# Designing a minibinder for a VapC family toxin

The target is a type II toxin-antitoxin system VapC family toxin.

Target sequence: MFISVKNREEDCNYCEKILDSIDDRKLEGIISTIVVAEVLVGFYQNKEVQEGEKFMMHVLQKYKVIPVGIEISNKAAKLRSESNIKLPDAIVAVTAFDADFLITKDDDIKRKIKSAIMPKEFVVKHLQ

Starting binder: MRYEDLTPEQRRLWRLLHWYALYRLSGGSYEDSARAIEEARREIAERYGEAILERLREWARSP

Computed backbone of the complex, before any changes:
Amino acid sequence: MFISVKNREEDCNYCEKILDSIDDRKLEGIISTIVVAEVLVGFYQNKEVQEGEKFMMHVLQKYKVIPVGIEISNKAAKLRSESNIKLPDAIVAVTAFDADFLITKDDDIKRKIKSAIMPKEFVVKHLQ
Amino acid sequence: MRYEDLTPEQRRLWRLLHWYALYRLSGGSYEDSARAIEEARREIAERYGEAILERLREWARSP
Repeated sequence: MFISVKNREEDCNYCEKILDSIDDRKLEGIISTIVVAEVLVGFYQNKEVQEGEKFMMHVLQKYKVIPVGIEISNKAAKLRSESNIKLPDAIVAVTAFDADFLITKDDDIKRKIKSAIMPKEFVVKHLQ
Repeated sequence: MRYEDLTPEQRRLWRLLHWYALYRLSGGSYEDSARAIEEARREIAERYGEAILERLREWARSP
């Protein structure tokens, strides 16, 4: 993955503005349960059960949580079958179809998903 | 102690931990998840200080 040491300086500021806006309810944050699972794996691998529980509570409090239902599964399978997108990424992308933007730093996703936008561009164009 | 009882700075750092972990997990494997969280913590400690991170971790581990 392409996260680097330099991300902490510039990308951190833009990510902070986006997260502040979600925490303040100025943006509606949308998160797939597949993303929740991916983060929880890390907490459980580190034996950090209570940290994972606090993360789940935070997500439920601050985000619109979208489960991976049959309609999303079907659309993700079609997207995966037509492209090189890995299935978890396809699920995230399909979940975002009804959202205004998909925030990502992944160049492959940005090229393949029309609504995809990097954090800096989103902040500059839409959050001022 | 609840999320809302954290200082604004602590709340921001909690949210950044998740964001950095998600960046590390994009296209990642099962083995990358725990490392992504630890690398995110290291980046937060370098930017904001070890003491602030340690207090946040104490809160996160509490019941």

All structures and binding outcomes here are computational predictions, and none has been measured.

## Variant 1

Problem: Estimate whether W19P + E38F + R61T improves, impairs or maintains binding.

Solution: It likely impairs binding severely, and no reliable complex emerges. Binder W19, in helix 1, rests against target C15, L19 and I103. Proline plausibly removes that surface and distorts the helix, though the other mutations may contribute.

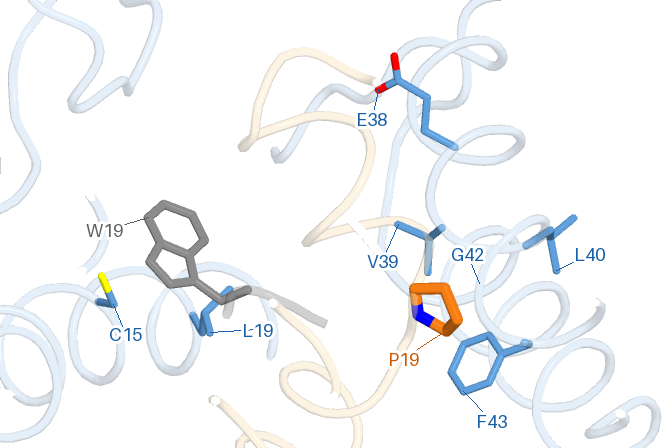
W19P overlaid on the earlier pose near target C15 and L19, with the old side chain gray, the new one orange and target residues blue. Throughout, dashed lines are the polar contacts of just the one model drawn; the text follows the consensus of the predictions, so the two can differ.

## Variant 2

Problem: How is predicted binding affected by W14Y?

Solution: Negatively. In helix 1, tyrosine keeps tryptophan's contacts with target K54 and H58 but trades packing against F55 for a hydrogen bond to its backbone. The lost nonpolar contact may outweigh that bond.

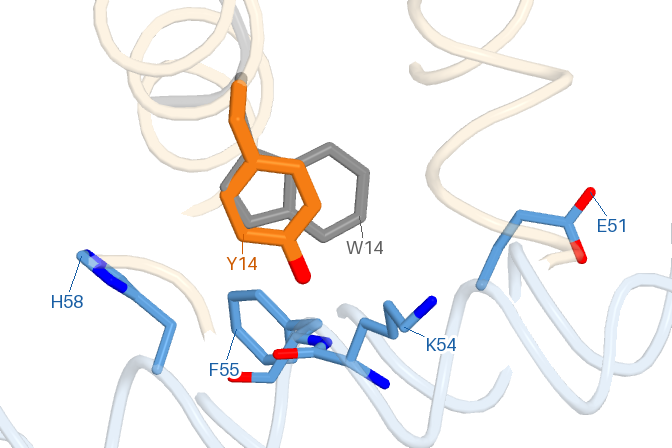
W14Y beside target K54, F55 and H58.

## Variant 3

Problem: If we introduce G27Y + E38L + W59Q + A60N, should we expect the binder to improve?

Solution: No, expect a steep decline, with no dependable pose. In helix 3, W59 and A60 ordinarily lie against target K54 and E51, respectively. Polar replacements may weaken this packing, or tyrosine may strain the loop at G27.

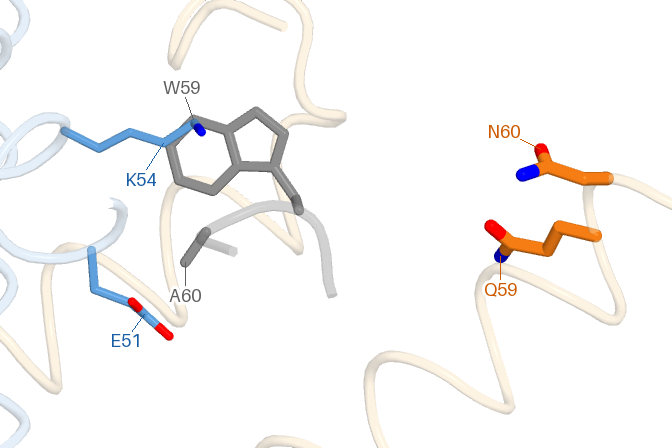
A60N and W59Q overlaid on the earlier pose, near target E51 and K54.

## Variant 4

Problem: Does R47F + Y48F + R57P + R61K compromise predicted recognition of the target?

Solution: Yes, badly, and the binder's placement becomes uncertain. Phenylalanine cannot make Y48's hydrogen bond to target E16. Proline cannot make R57's salt bridge to target E48 and may also disrupt helix 3.

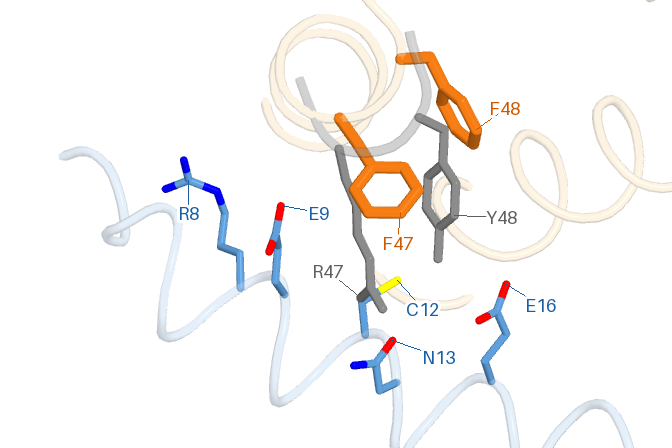
R47F and Y48F near target C12, N13 and E16.

## Variant 5

Problem: Does Y20L bring about stronger predicted binding than the baseline?

Solution: Yes, and it becomes the new baseline. This helix 1 side chain switches its contact from target C12 to C15. A compact aliphatic group appears to suit this cysteine patch better than an aromatic ring.

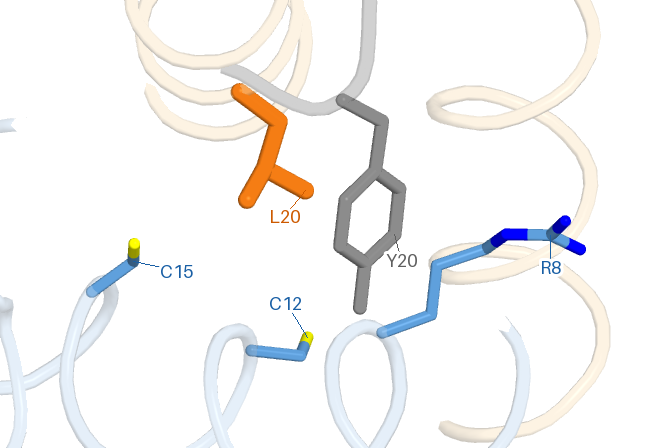
Y20L beside target C12 and C15.

## Variant 6

Problem: Is R15V + E39K + R41K a stronger or weaker predicted binder than the baseline?

Solution: Much weaker, without a credible pose. Valine erases binder R15's salt bridge to target D23 and probably its reach to L19 and H58. E39K also reverses a charge that pairs with target R8, so the cause remains ambiguous.

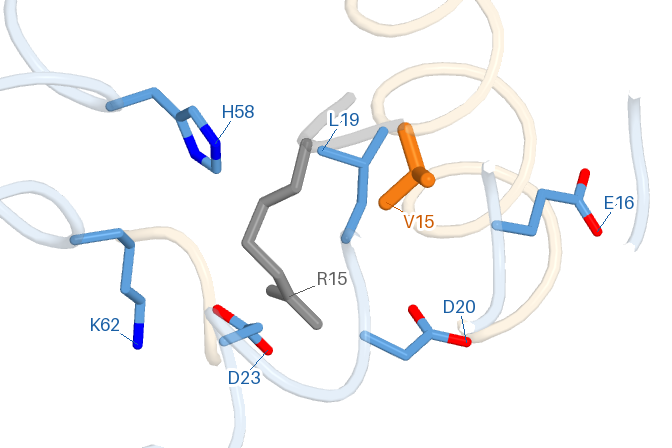
R15V among target L19, D23, H58 and K62.

## Variant 7

Problem: Estimate whether S26D improves, impairs or maintains binding.

Solution: It likely maintains binding, and the baseline stays. The loop serine only grazes target V35, whereas aspartate hydrogen-bonds to target T104 and the K105 backbone. Repulsion from target D106 and lost packing elsewhere may cancel that gain.

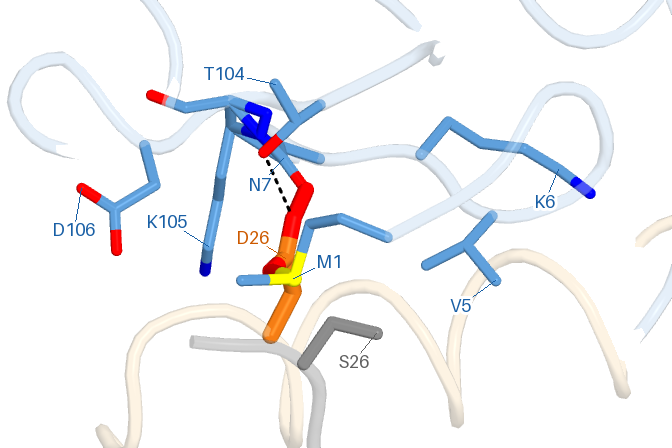
S26D near target T104, K105 and D106, with the old binder overlaid on the new pose.

## Variant 8

Problem: How is modelled binding affected by A21V + R24W + Y30W?

Solution: Negatively. In the loop, W30 gains packing with target V35, E38, P88 and V92 and a hydrogen bond to D89. However, binder L25 leaves target E38, and position 24 loses its backbone hydrogen bond to target K105. The contacts do not clearly explain the decline.

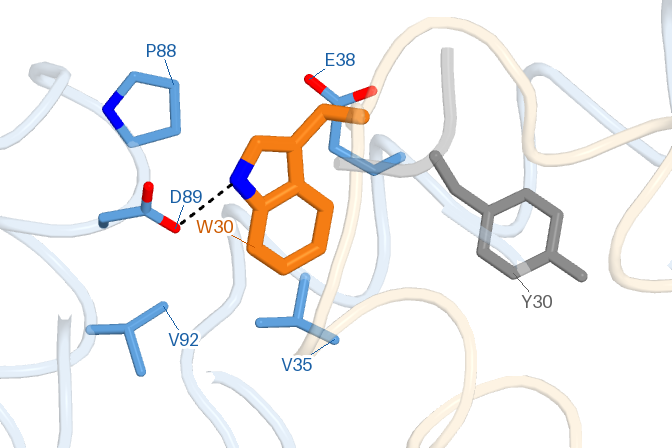
Y30W near target V35, E38, P88, D89 and V92, with the old binder overlaid on the new pose.

## Variant 9

Problem: If we introduce R24Q + E43Q + R61E + P63N, should we expect the binder to improve?

Solution: No, expect a decline. Q24 hydrogen-bonds to target K105, but position 61 in helix 3 loses its contact with target E51. An acid may be unwelcome beside that glutamate, although no variant tests this alone.

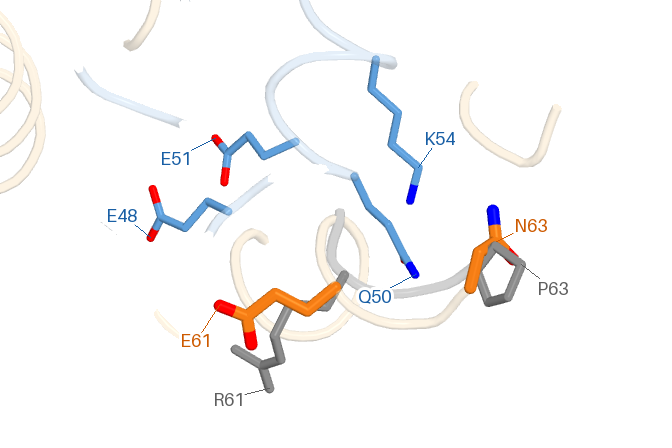
R61E and P63N near target Q50, E51 and K54.

## Variant 10

Problem: Does R15V + R41I + R61P compromise predicted recognition of the target?

Solution: Yes, severely, with no trustworthy pose. The salt bridges from binder R15 to target D23 and from binder R41 to target E48 both become impossible. R15V also appears in variant 6, which implicates it without isolating it.

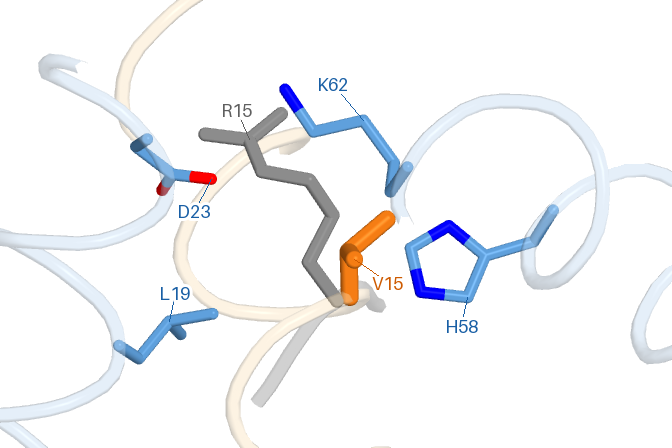
R15V overlaid on the earlier pose, near target L19, D23, H58 and K62.

## Variant 11

Problem: Does W14Y + H18I + W59Y bring about stronger predicted binding than the baseline?

Solution: Yes, much stronger, and all three mutations enter the baseline. I18 keeps histidine's contacts with target F55 and H58 using a nonpolar side chain, plausibly a better match for phenylalanine. Y59 stays against target K54 and adds hydrogen bonds to K54 and H58. Y14 leans on target H58. Since W14Y alone is unfavorable in variant 2, the benefit probably comes from its partners or from the combination.

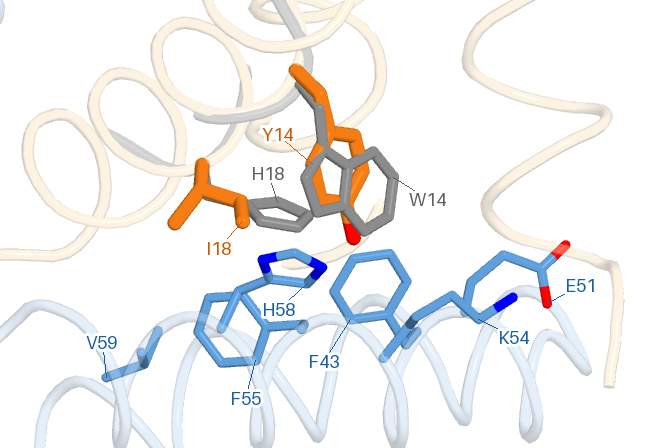
W14Y and H18I beside target K54, F55 and H58.

## Variant 12

Problem: Is R12V + L16H + L22K + A60I a stronger or weaker predicted binder than the baseline?

Solution: Far weaker, and no convincing complex forms. Binder L22 nestles among target I31, F55 and Y63, where burying lysine should be costly. R12V also removes salt bridges to target E16 and D20.

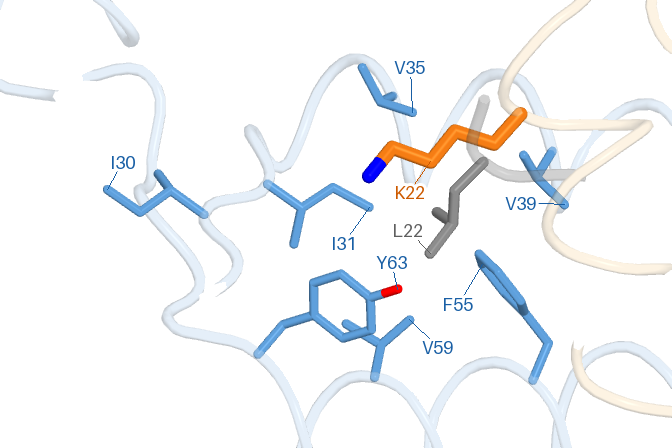
L22K among target I31, F55 and Y63.

## Variant 13

Problem: Estimate whether Y14D + A21R + R24F + I37V improves, impairs or maintains binding.

Solution: It likely impairs binding greatly, leaving the pose unresolved. Y14D removes the ring against target H58, A21R puts a charge beside nonpolar target V39, and I37V shortens a side chain touching target V39, G42 and F43. Any of these could contribute.

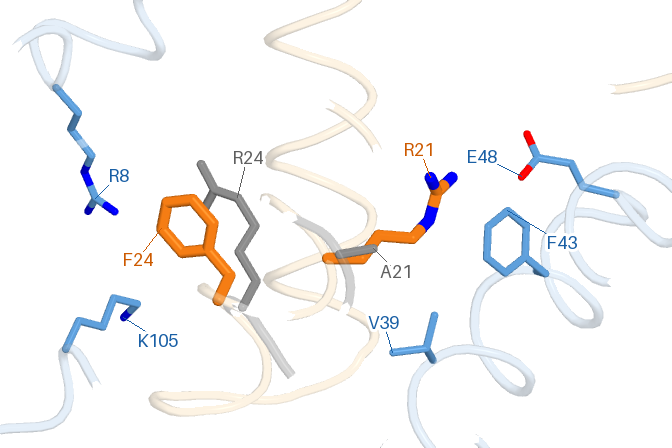
R24F and A21R near target R8, V39 and K105.

## Variant 14

Problem: How is predicted binding affected by L16H + I37F + R61L?

Solution: Very negatively, with no reliable docking. In helix 2, I37 lies close against target G42, where phenylalanine may be too bulky. L16H also makes a contact with target L19 more polar.

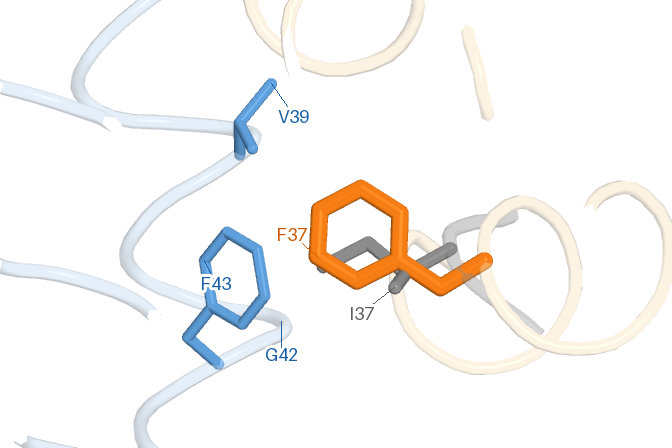
I37F overlaid on the earlier pose, near target V39, G42 and F43.

## Variant 15

Problem: If we introduce R12A + L16W + A21S + E43K, should we expect the binder to improve?

Solution: No, expect a decline. A12 cannot bridge to target E16 and D20, and W16 touches target C12 instead of E16 and L19. The pose shifts and binder W19 loses target C15 and I18, suggesting that helix 1 is less well seated.

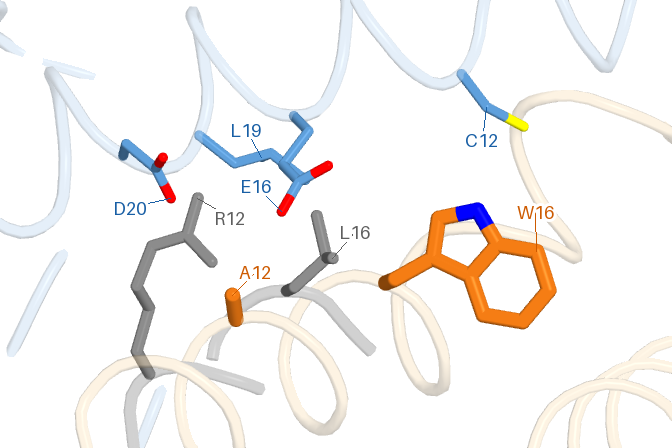
R12A and L16W near target C12, E16, L19 and D20.

## Variant 16

Problem: Does A34L + R47K + A60H compromise predicted recognition of the target?

Solution: Yes, heavily. In helix 2, K47 keeps arginine's hydrogen bond to target N13 but loses the C12 contact and E16 salt bridge. L34 trades a backbone hydrogen bond to target Q45 for packing, and binder R57 loses its bridge to target E48. These polar losses may add up.

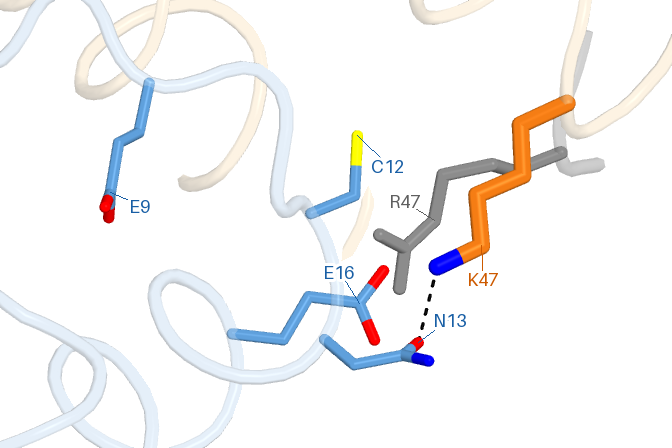
R47K near target C12, N13 and E16.

## Variant 17

Problem: Does W19F + A21L + G27S + E39D bring about stronger predicted binding than the baseline?

Solution: Yes, and all four mutations are kept. F19 retains target C15, I18 and L19 and adds I22. L21 extends beyond target V39 to F43, and S27 settles against target D106. D39, like the glutamate before it, makes no lasting contact. Fuller nonpolar packing is a plausible explanation, but no mutation is isolated.

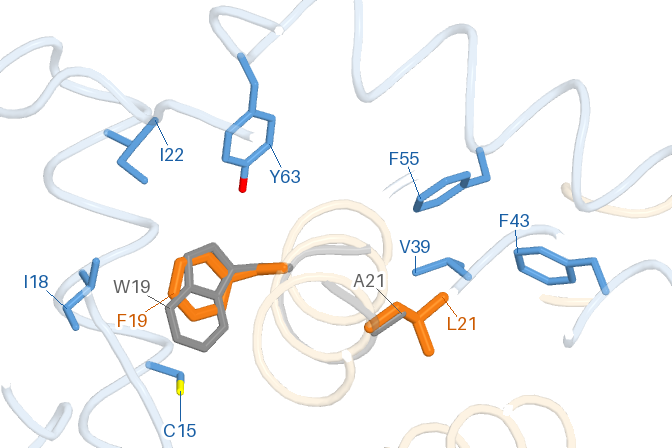
W19F and A21L near target C15, I18, I22, V39 and F43.

## What the target wants

Variant 17 is the best design, predicted to bind far better than the starting binder.

Final sequence: MRYEDLTPEQRRLYRLLIFLLLYRLSSGSYEDSARAIEDARREIAERYGEAILERLREYARSP

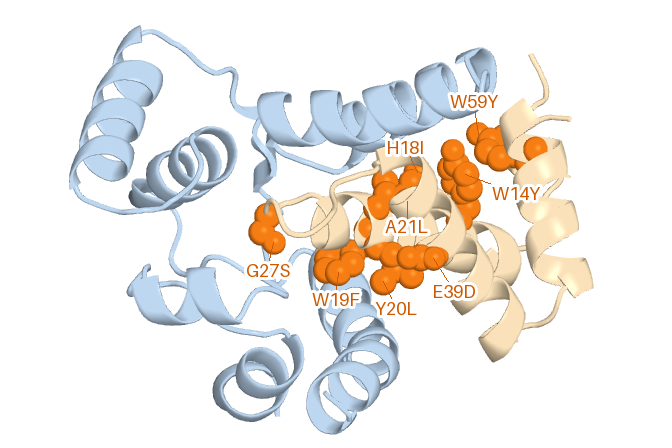
The final complex, with the target pale blue, the binder pale orange and side chains that differ from the start as orange spheres.

The predictions favor a nonpolar core on binder helix 1: I18 against target F55, F19 against C15, I18, L19 and I22, L20 against C15, L21 against V39 and F43, and L22 against I31, F55, V59 and Y63. Binder I37 extends this core to target G42 and F43, while binder Y14, Y23 and Y59 contribute aromatic contacts. Of the retained mutations, only Y20L shows a benefit on its own.

Around that core, the favored designs keep arginines facing target acids: R12 with E16 and D20, R15 with D23, R47 with E16, and R41 and R57 with E48. Binder Y48 adds a hydrogen bond to target E16.

The predictions, mostly from combined mutations, argue against helical prolines, charges in the core, extra bulk at binder position 37 and removal of these salt bridges. Additional loop contacts alone do not ensure better predicted binding.